# Tuning an antibody Fv against a helical DUF2267 surface

The target is a DUF2267 domain-containing protein from Streptomyces: MQLEEFLDDIRVRGGYDSPLSAAQAAEAALEILGAHLVGDDLIDLARLLPHQCTPVLACTAPASEPLTPSAFIAAVADRTDGDLLAGRRHATAVLSAITAAADEAVLTRLITQLPPGYDELFGHAEPVVATSA

The starting binder is an antibody Fv: VH: DVQLQESGPSLVKPSQTLSLTCSVTGDSSKLPFWSWIRKFPGNRLEYMGYVFYEDETVYNPSLKSRISITRDTSKNQYYLDLNSVTTEDTATYYCANLALNYWGQGTLVTVSA VL: DIVLTQSPATLSVTPGNSVSLSCRASQSIYTNLHWYQQKSHESPRLLIKAAGRLASGIPSRFSGSGSGTDFTLSINSVETEDFGMYFCQQFFGGPPTFGGGTKLEIK

Predicted complex (target, then binder):
């Protein structure tokens, strides 16, 4: 997919006034998300997104403890010098745009390695861990 | 932390293949994308390419017919081969991760008869 | 290819004064513009990510601004350790490219 399409989707989902604001939200959310992915999941996500996203996803060594959804939102807020409402706006705009770009198998695998509750941020209809029960 | 070190010959003759090794220490499994960059005399930097996996590389189009970037995951090593070199390939060669926030020390390669 | 044009090519400054370095892209790259410092006999060091975000461990006298095609690196109160080469770089489109560099030297 092309970067312009991805950023325009984020712009619409987040209600941003410009593609620049969408790009800033994307950089913040993708950098933090990339720190939660390892191996093939990071690589598969990078292949689905515009190639400009690859260095953002890959620039940080993964954290030893993945952030909860609320901590992810707070990290995005902090990264963008905004409040928690802004952080949630950025996180949901970017992650739901990933949902639109990804195929179902890649998205499901990505969500299942994250802490519970990320399915809401991605806008995914099915629970992340339903398959084990 | 990730640390990178380039190694290889410092002198190569025209028409030969320049071959360099990047040795990576630290947790390289978490940074799967590795790049080669070179700096010419006169301070011009050129991004040469990166490897994603052994079969997936992205090369600067100006080098595509001459360049090969490969890896050996068992050794945590990444390789640059540049074929048919000329004196214009004299440069300091760096390995780095894709995001270019981890760089090796660089190795000067002179191409001369 | 996306061409990054840096100006000036050389900038002479007395320590303690402030400077600004320019990087202009041949097309919009949003905020995908990074700044590097390279001192003699050293590897490049990342200063600024994404036009304006200061990299870890970089002194606050460095700052970046701009978006689209016009970008600026500013150094407030230049110190003797700041002399060297400065490069801008993009990973927005085509092969990644660097600017031609600005040499910061003592006046």
């Amino acid at each position: 997919m092309q970067l312009e399409e991805f950023l325009d989707d984020i712009r619409v989902r987040g209600g941003y006034d410009s593609p620049l604001s969408a790009a800033q939200a994307a950089e913040a959310a993708l950098e933090i998300l990339g720190a939660h992915l390892v191996g093939d999941d990071l690589i598969d996500l990078a292949r689905l997104l515009p190639h400009q996203c690859t260095p953002v996803l890959a620039c940080t060594a993964p954290a030893s403890e993945p952030l909860t959804p609320s901590a992810f939102i707070a990290a995005v807020a902090d990264r963008t010098d905004g409040d928690l409402l802004a952080g949630r706006r950025h996180a949901t705009a970017v992650l739901s745009a990933i949902t639109a770009a990804a195929d179902e198998a890649v998205l499901t695998r990505l969500i299942t390695q994250l802490p519970p509750g990320y399915d809401e941020l991605f806008g995914h209809a099915e629970p992340v861990v339903a398959t084990s029960a | 932390d990730v640390q990178l070190q380039e190694s290889g010959p410092s002198l190569v003759k025209p028409s030969q293949t320049l071959s360099l090794t990047c040795s990576v220490t630290g947790d390289s499994s978490k940074l799967p994308f590795w790049s080669w960059i070179r700096k010419f005399p006169g301070n011009r930097l050129e991004y040469m390419g990166y490897v994603f996996y052994e079969d997936e590389t992205v090369y600067n189009p100006s080098l595509k017919s001459r360049i090969s970037i490969t890896r050996d995951t068992s050794k945590n090593q990444y390789y640059l081969d540049l074929n048919s070199v000329t004196t214009e390939d004299t440069a300091t060669y760096y390995c780095a991760n894709l995001a270019l926030n981890y760089w090796g020390q660089g190795t000067l390669v002179t191409v001369s008869a | 290819d996306i061409v990054l044009t840096q100006s000036p090519a050389t900038l002479s400054v007395t320590p303690g004064n402030s400077v600004s370095l320019s990087c202009r892209a041949s097309q919009s790259i949003y905020t995908n513009l990074h700044w590097y410092q390279q001192k003699s006999h050293e590897s490049p060091r990342l200063l600024i990510k994404a036009a304006g975000r200061l990299a870890s461990g970089i002194p606050s006298r460095f700052s970046g601004s701009g978006s689209g095609t016009d970008f600026t690196l500013s150094i407030n109160s230049v110190e003797t350790e700041d002399f060297g080469m400065y490069f801008c770089q993009q990973f927005f489109g085509g092969p990644p490219t660097f600017g031609g560099g600005t040499k910061l030297e003592i006046k």

The site is largely helical. The heavy chain (HC) covers target Leu42, Ile43, Arg47 and the stretch from Thr54 to Cys59. The light chain (LC) reaches target Leu3, Leu7, Pro19, Leu20 and Gln52, along with a charged patch around Glu31 and Arg79.

Binder residues are marked HC or LC and numbered sequentially along each chain; unmarked residues belong to the target. All structures and binding outcomes are computational estimates, and none has been measured. Each design modifies the current lead, initially the starting Fv.

## Design 1: HC Y53I + HC N97Y + HC L98D

HC Tyr53 in CDR-H2 rests on Ile43. In CDR-H3, HC Asn97 grazes Ala58, and HC Leu98 covers Thr54 and Pro55. The prediction makes this combination a heavy loser, and it is dropped. No reliable binding geometry emerges. Burying an aspartate where leucine meets proline could be costly, but the substitutions are not tested separately.

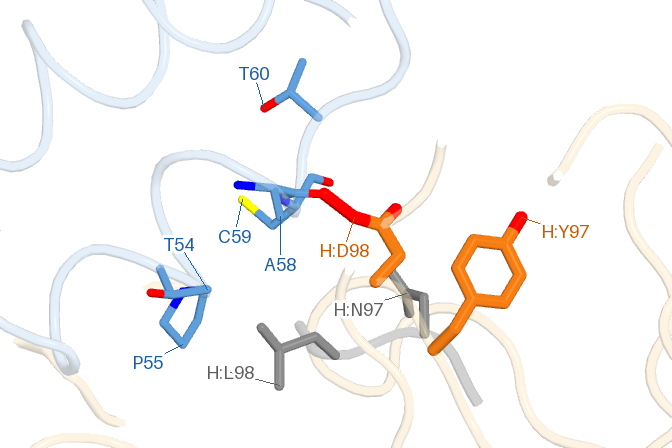
HC L98D and HC N97Y, with old side chains in gray and new ones in orange, lie beside target Thr54, Pro55, Ala58 and Cys59 in blue. These views use one predicted model apiece and draw its polar contacts as dashes; the text goes by what most predictions agree on, which may be fewer bonds.

## Design 2: HC E56F

HC Glu56 in CDR-H2 forms a salt bridge with Arg47. With phenylalanine in its place, predicted binding drops sharply, so the glutamate stays. The Fv can no longer be placed with confidence, which suggests that it depends on a negative partner for Arg47.

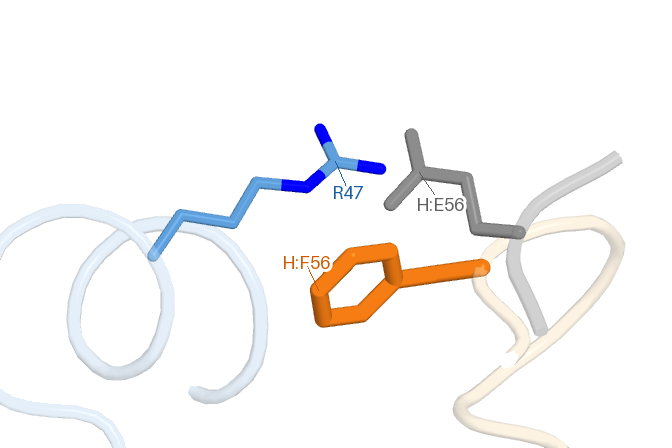
HC E56F is shown near Arg47, with the variant laid onto the earlier design's pose.

## Design 3: HC A99Y + LC Y30M + LC T31Y

HC Ala99 in CDR-H3 touches Pro55 and Cys59. In CDR-L1, LC Tyr30 lies against Leu7 and Pro19, while LC Thr31 just reaches Leu20. Against the current lead, the computed result is about equivalent, and the design is not adopted.

HC Tyr99 adds Val56 and a hydrogen bond to Glu27, LC Met30 turns to Leu3 and Glu4, and LC Tyr31 covers Pro19, Leu20 and Ala23. Losses elsewhere may cancel these gains, among them the hydrogen bond from HC Asn101 to the Cys59 backbone and the salt bridge from LC Lys49 to Glu31.

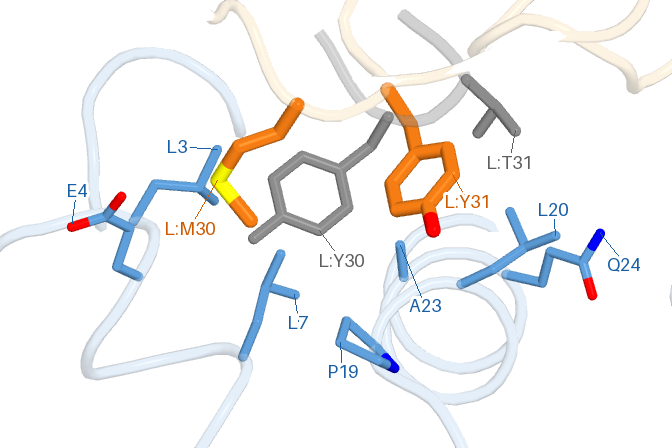
LC Y30M and LC T31Y appear with Leu3, Glu4, Leu7, Pro19, Leu20 and Ala23.

## Design 4: LC Y30T + LC T31L

Threonine replaces the ring against Leu7 and Pro19, and leucine replaces the threonine near Leu20. This binder is predicted to underperform the current lead by a wide margin and is set aside. Without a dependable model of the complex, contacts cannot explain the loss.

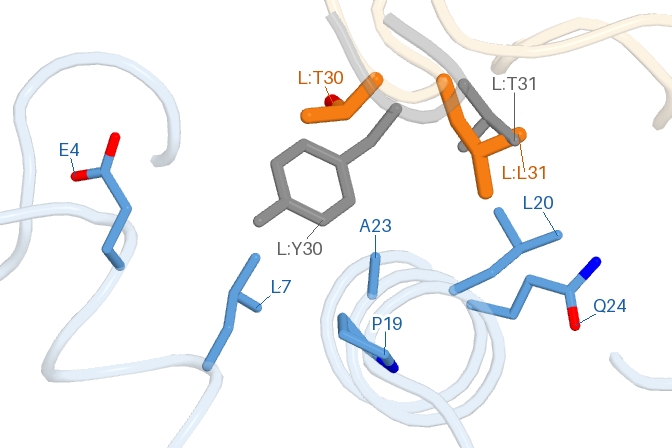
LC Y30T and LC T31L appear with Leu7, Pro19, Leu20, Ala23 and Gln24.

## Design 5: HC S29R + LC F91Y

HC Ser29 in CDR-H1 has no lasting target contact, while LC Phe91 in CDR-L3 sits on Pro55. The pair is a predicted loser by a large margin and is discarded. The complex is poorly defined. An added hydroxyl may fit badly beside Pro55, though the new arginine could also be responsible.

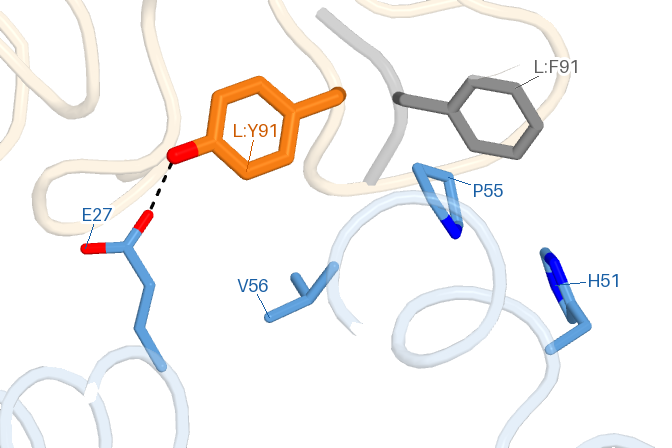
LC F91Y is shown among Glu27, His51, Pro55 and Val56.

## Design 6: HC Y53L + LC F91L

Leucines replace two rings, HC Tyr53 on Ile43 and LC Phe91 on Pro55. Modelled binding drops, and both rings are retained. Each leucine keeps the old partner, but HC Ala99 loses Pro55 and LC Phe92 loses its backbone hydrogen bond to Gln52. One or both rings may help hold nearby residues in position.

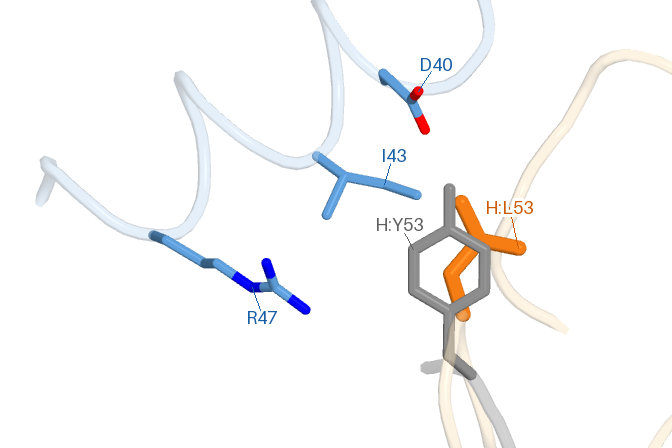
HC Y53L is shown with Asp40, Ile43 and Arg47.

## Design 7: HC E54D + LC G52S + LC G94E

These positions lie in CDR-H2, CDR-L2 and CDR-L3, and none of the old residues touches the target consistently. Compared with the current lead, the design is computed to bind better, and all three substitutions carry forward.

HC Asp54 forms a salt bridge with Arg47, LC Glu94 lies against His51, and HC Tyr53 extends to Gly39. LC Ser52 finds no stable partner. The shorter acid may present its carboxylate to Arg47 more readily, although its share of the gain is not isolated.

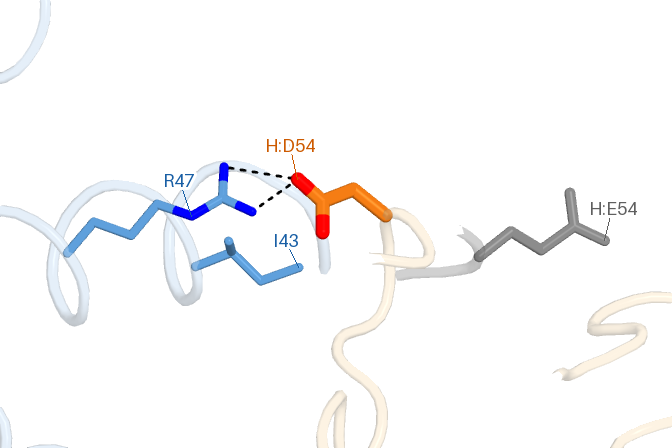
HC E54D appears with Ile43 and Arg47, with the old binder laid onto the new pose.

## Design 8: LC N32Y

LC Asn32 in CDR-L1 makes only glancing contact with Gln52. The tyrosine variant is expected to underperform the current lead and is not kept. Its ring meets Leu3 and Gln52, but HC Tyr53 loses Gly39. In this setting, accommodating the larger residue may disturb the fit elsewhere.

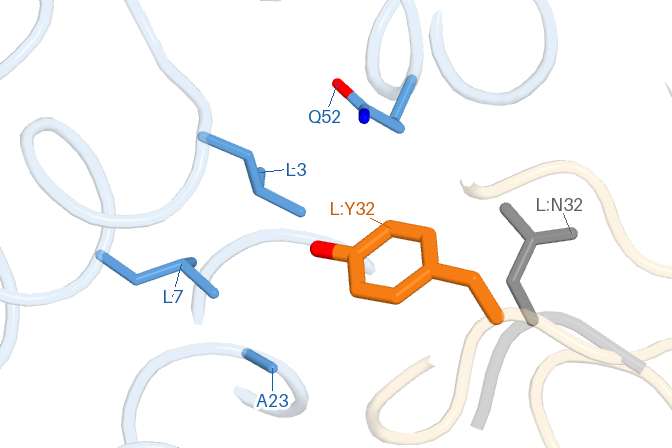
LC N32Y is shown among Leu3, Leu7, Ala23 and Gln52.

## Design 9: LC T31L

LC Thr31 only brushes Leu20. Leucine here is a predicted winner and joins the current lead. It lies along Leu20, Ala23 and Gln24, where its longer nonpolar side chain probably covers helix surface beyond threonine's reach. The loss in Design 4 therefore seems to involve the accompanying LC Y30T or the earlier background.

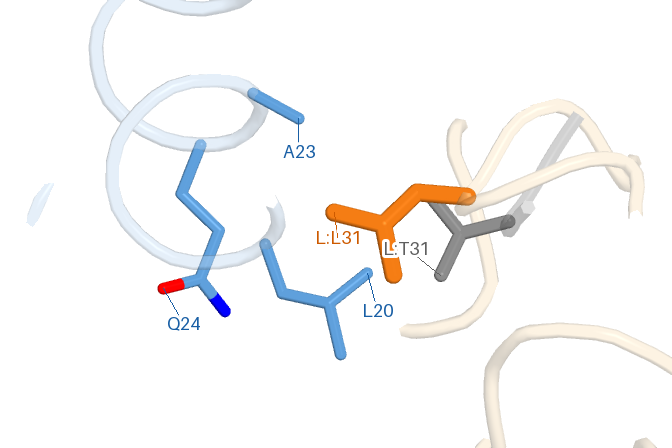
LC T31L is shown beside Leu20, Ala23 and Gln24.

## Design 10: LC N32Y + LC R53T

LC Asn32 skims Gln52. LC Arg53 in CDR-L2 forms salt bridges with Glu27 and Glu31 but also presses close to the like-charged Arg79. With both substitutions, predicted binding rises, and the design becomes the current lead.

LC Tyr32 again meets Leu3 and Gln52, while LC Thr53 touches Arg79 without a positive charge. LC Leu31 gains Glu27, and LC Phe91 gains His51. Relief of repulsion may outweigh the lost salt bridges. However, LC Leu31 has also arrived since Design 8, so the reversal cannot be assigned to LC R53T alone.

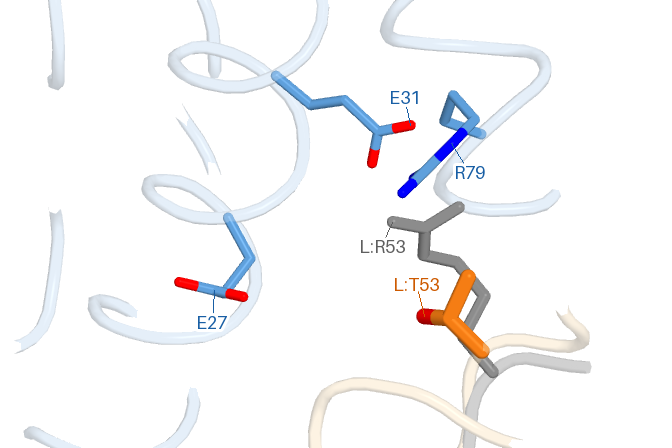
LC R53T appears with Glu27, Glu31 and Arg79.

## Design 11: HC F52Y + LC G93S

HC Phe52 in CDR-H2 now lacks a consistent target contact, and LC Gly93 in CDR-L3 grazes His51. The computed comparison is about even, leaving the current lead in place. HC Tyr52 only brushes Arg47 and LC Ser93 stays at the fringe of His51, so neither hydroxyl seems to find a useful partner.

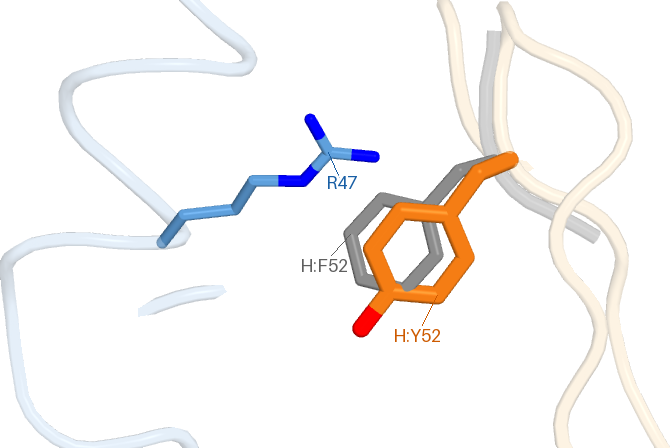
HC F52Y is shown near Arg47.

## Design 12: LC F92Y + LC G93S

LC Phe92 rests against Leu3 and Gln52, with backbone hydrogen bonds to His51 and Gln52; LC Gly93 lightly touches His51. This binder is predicted to roughly match the current lead and is not adopted. LC Tyr92 keeps Leu3 and the backbone bonds but trades packing against Gln52 for a hydrogen bond to Glu4, which may do little more than replace one to water. LC Ser93 remains peripheral.

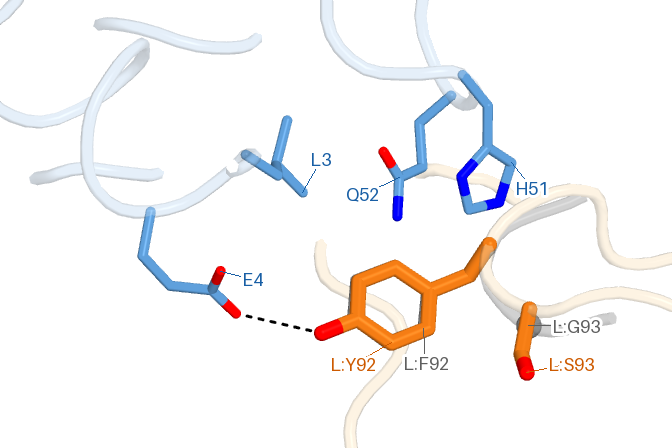
LC F92Y and LC G93S appear with Leu3, Glu4, His51 and Gln52.

## Design 13: LC Y32T

LC Tyr32 spans Leu3 and Gln52. Threonine is a heavy loser in the prediction, so tyrosine stays. LC Thr32 retains Gln52 but misses Leu3, and LC Leu31 loses Glu27, although HC Phe52 regains Arg47. In this background the large ring appears to fill space beside Leu3 and support its neighbor.

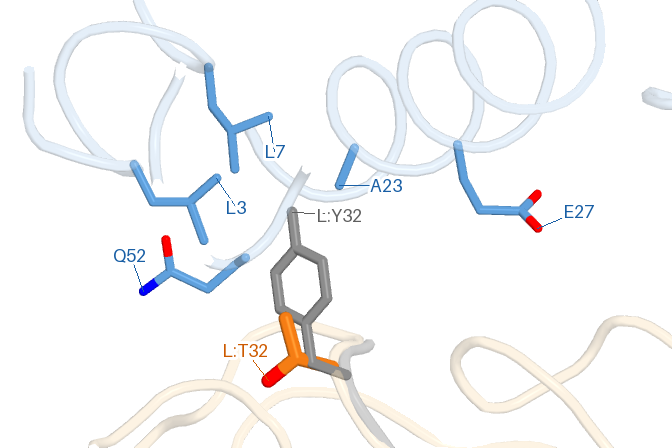
LC Y32T is shown among Leu3, Leu7, Ala23, Glu27 and Gln52.

## Design 14: HC A99P + LC E94G

HC Ala99 contacts Pro55 and Cys59, and LC Glu94 contacts His51. Expected binding stays about level, and the current lead is unchanged.

HC Pro99 keeps only Pro55, LC Gly94 loses His51, and the Fv shifts. HC Lys30, HC Pro32 and HC Phe33 take up Leu42, Thr54 and His51, respectively. This may compensate for the loss of some earlier CDR-H1 contacts and of the salt bridge from HC Glu56, which is no longer Arg47's only acidic partner.

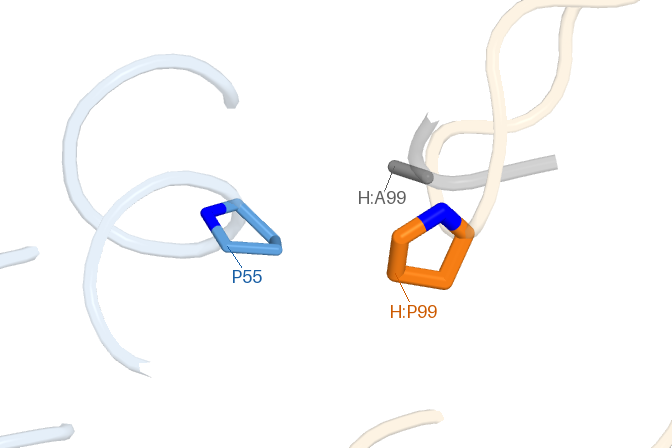
HC A99P appears beside Pro55, with the old binder laid onto the new pose.

## Design 15: HC F52Y + LC Y30T + LC F92Y

HC Phe52 has no regular partner, LC Tyr30 now lies on Leu3 and Leu7, and LC Phe92 engages Leu3, His51 and Gln52. Set against the current lead, the design is computed to be about equivalent and is left behind.

HC Tyr52 leans on Arg47, LC Thr30 moves to Leu20, and LC Tyr92 preserves Leu3 and the backbone bonds. Threonine and leucine at LC positions 30 and 31, so damaging in Design 4, are tolerated here, which points to a dependence on the surrounding sequence.

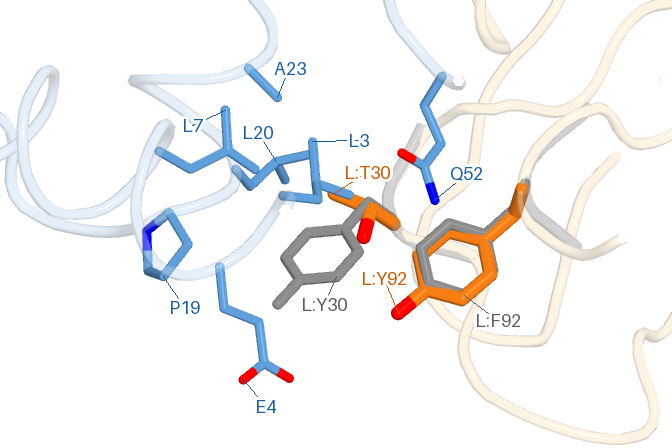
LC F92Y and LC Y30T appear with Leu3, Glu4, Leu7, Leu20 and Gln52.

## Design 16: HC L31I + LC Y32F

HC Leu31 in CDR-H1 skims Ala58, Thr60 and Ala61, while LC Tyr32 meets Leu3 and Gln52. This binder is predicted to underperform the current lead, and neither substitution is kept.

HC Ile31 makes no lasting contact. LC Phe32 retains both partners, yet LC Phe91 loses His51 and LC Phe92 loses its backbone bond to that residue. The tyrosine hydroxyl may help organize this region, but the HC substitution could also contribute.

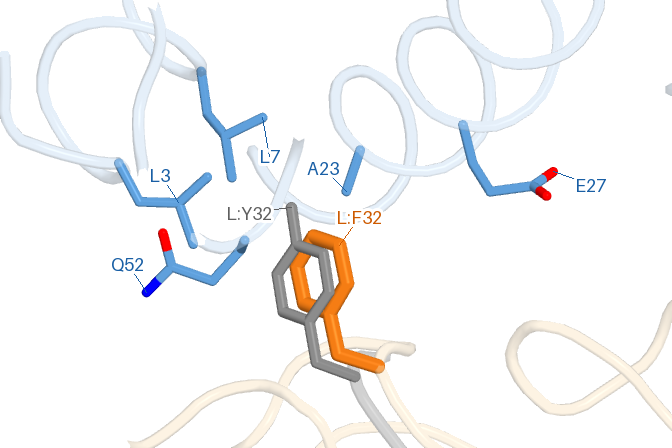
LC Y32F is shown among Leu3, Leu7, Ala23, Glu27 and Gln52.

## The resulting Fv

Design 10 is the best overall, with a confidently modelled interface and far better predicted binding than the start. It carries HC E54D + LC T31L + LC N32Y + LC G52S + LC R53T + LC G94E.

Its sequence is: VH: DVQLQESGPSLVKPSQTLSLTCSVTGDSSKLPFWSWIRKFPGNRLEYMGYVFYDDETVYNPSLKSRISITRDTSKNQYYLDLNSVTTEDTATYYCANLALNYWGQGTLVTVSA VL: DIVLTQSPATLSVTPGNSVSLSCRASQSIYLYLHWYQQKSHESPRLLIKAASTLASGIPSRFSGSGSGTDFTLSINSVETEDFGMYFCQQFFGEPPTFGGGTKLEIK

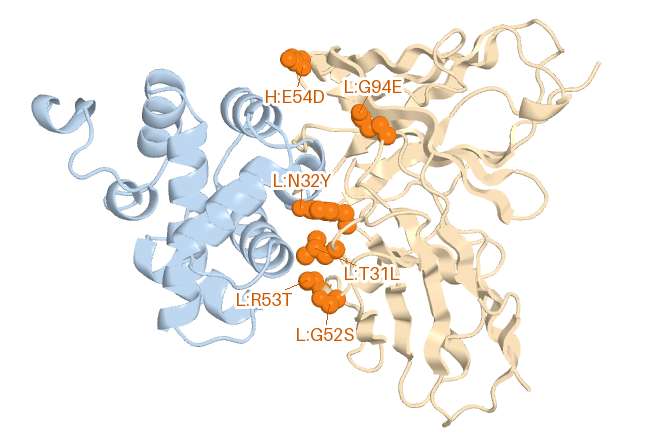
The whole final complex shows the target in pale blue and the binder in pale orange, with side chains that differ from the start as orange spheres.

## What this target wants from a binder

The predictions favor acidic side chains facing Arg47, supplied by HC Asp54 and HC Glu56. Beside Arg79 they favor a design with neutral LC Thr53, while LC Lys49 still pairs with Glu31.

The clearest packing preferences are leucine at LC 31, along Leu20, Ala23 and Gln24, and tyrosine at LC 32, against Leu3 and Gln52. That tyrosine is favored alongside LC Leu31 and LC Thr53 but disfavored when tried without them. The preferred design also keeps HC Tyr53 on Ile43, nonpolar HC Leu98 and LC Phe91 around Pro55, and an aromatic residue at LC 92 with backbone bonds to His51 and Gln52.

The predictions argue against leaving Arg47 without an acid or shrinking LC Tyr32 to threonine. On weaker evidence from combined substitutions, they also discourage a charge at HC 98 and replacement of LC Phe91. Extra hydroxyls at HC 52, LC 92 and LC 93 bring no computed benefit, and a new local contact seems worthwhile only when the rest of the interface can accommodate it.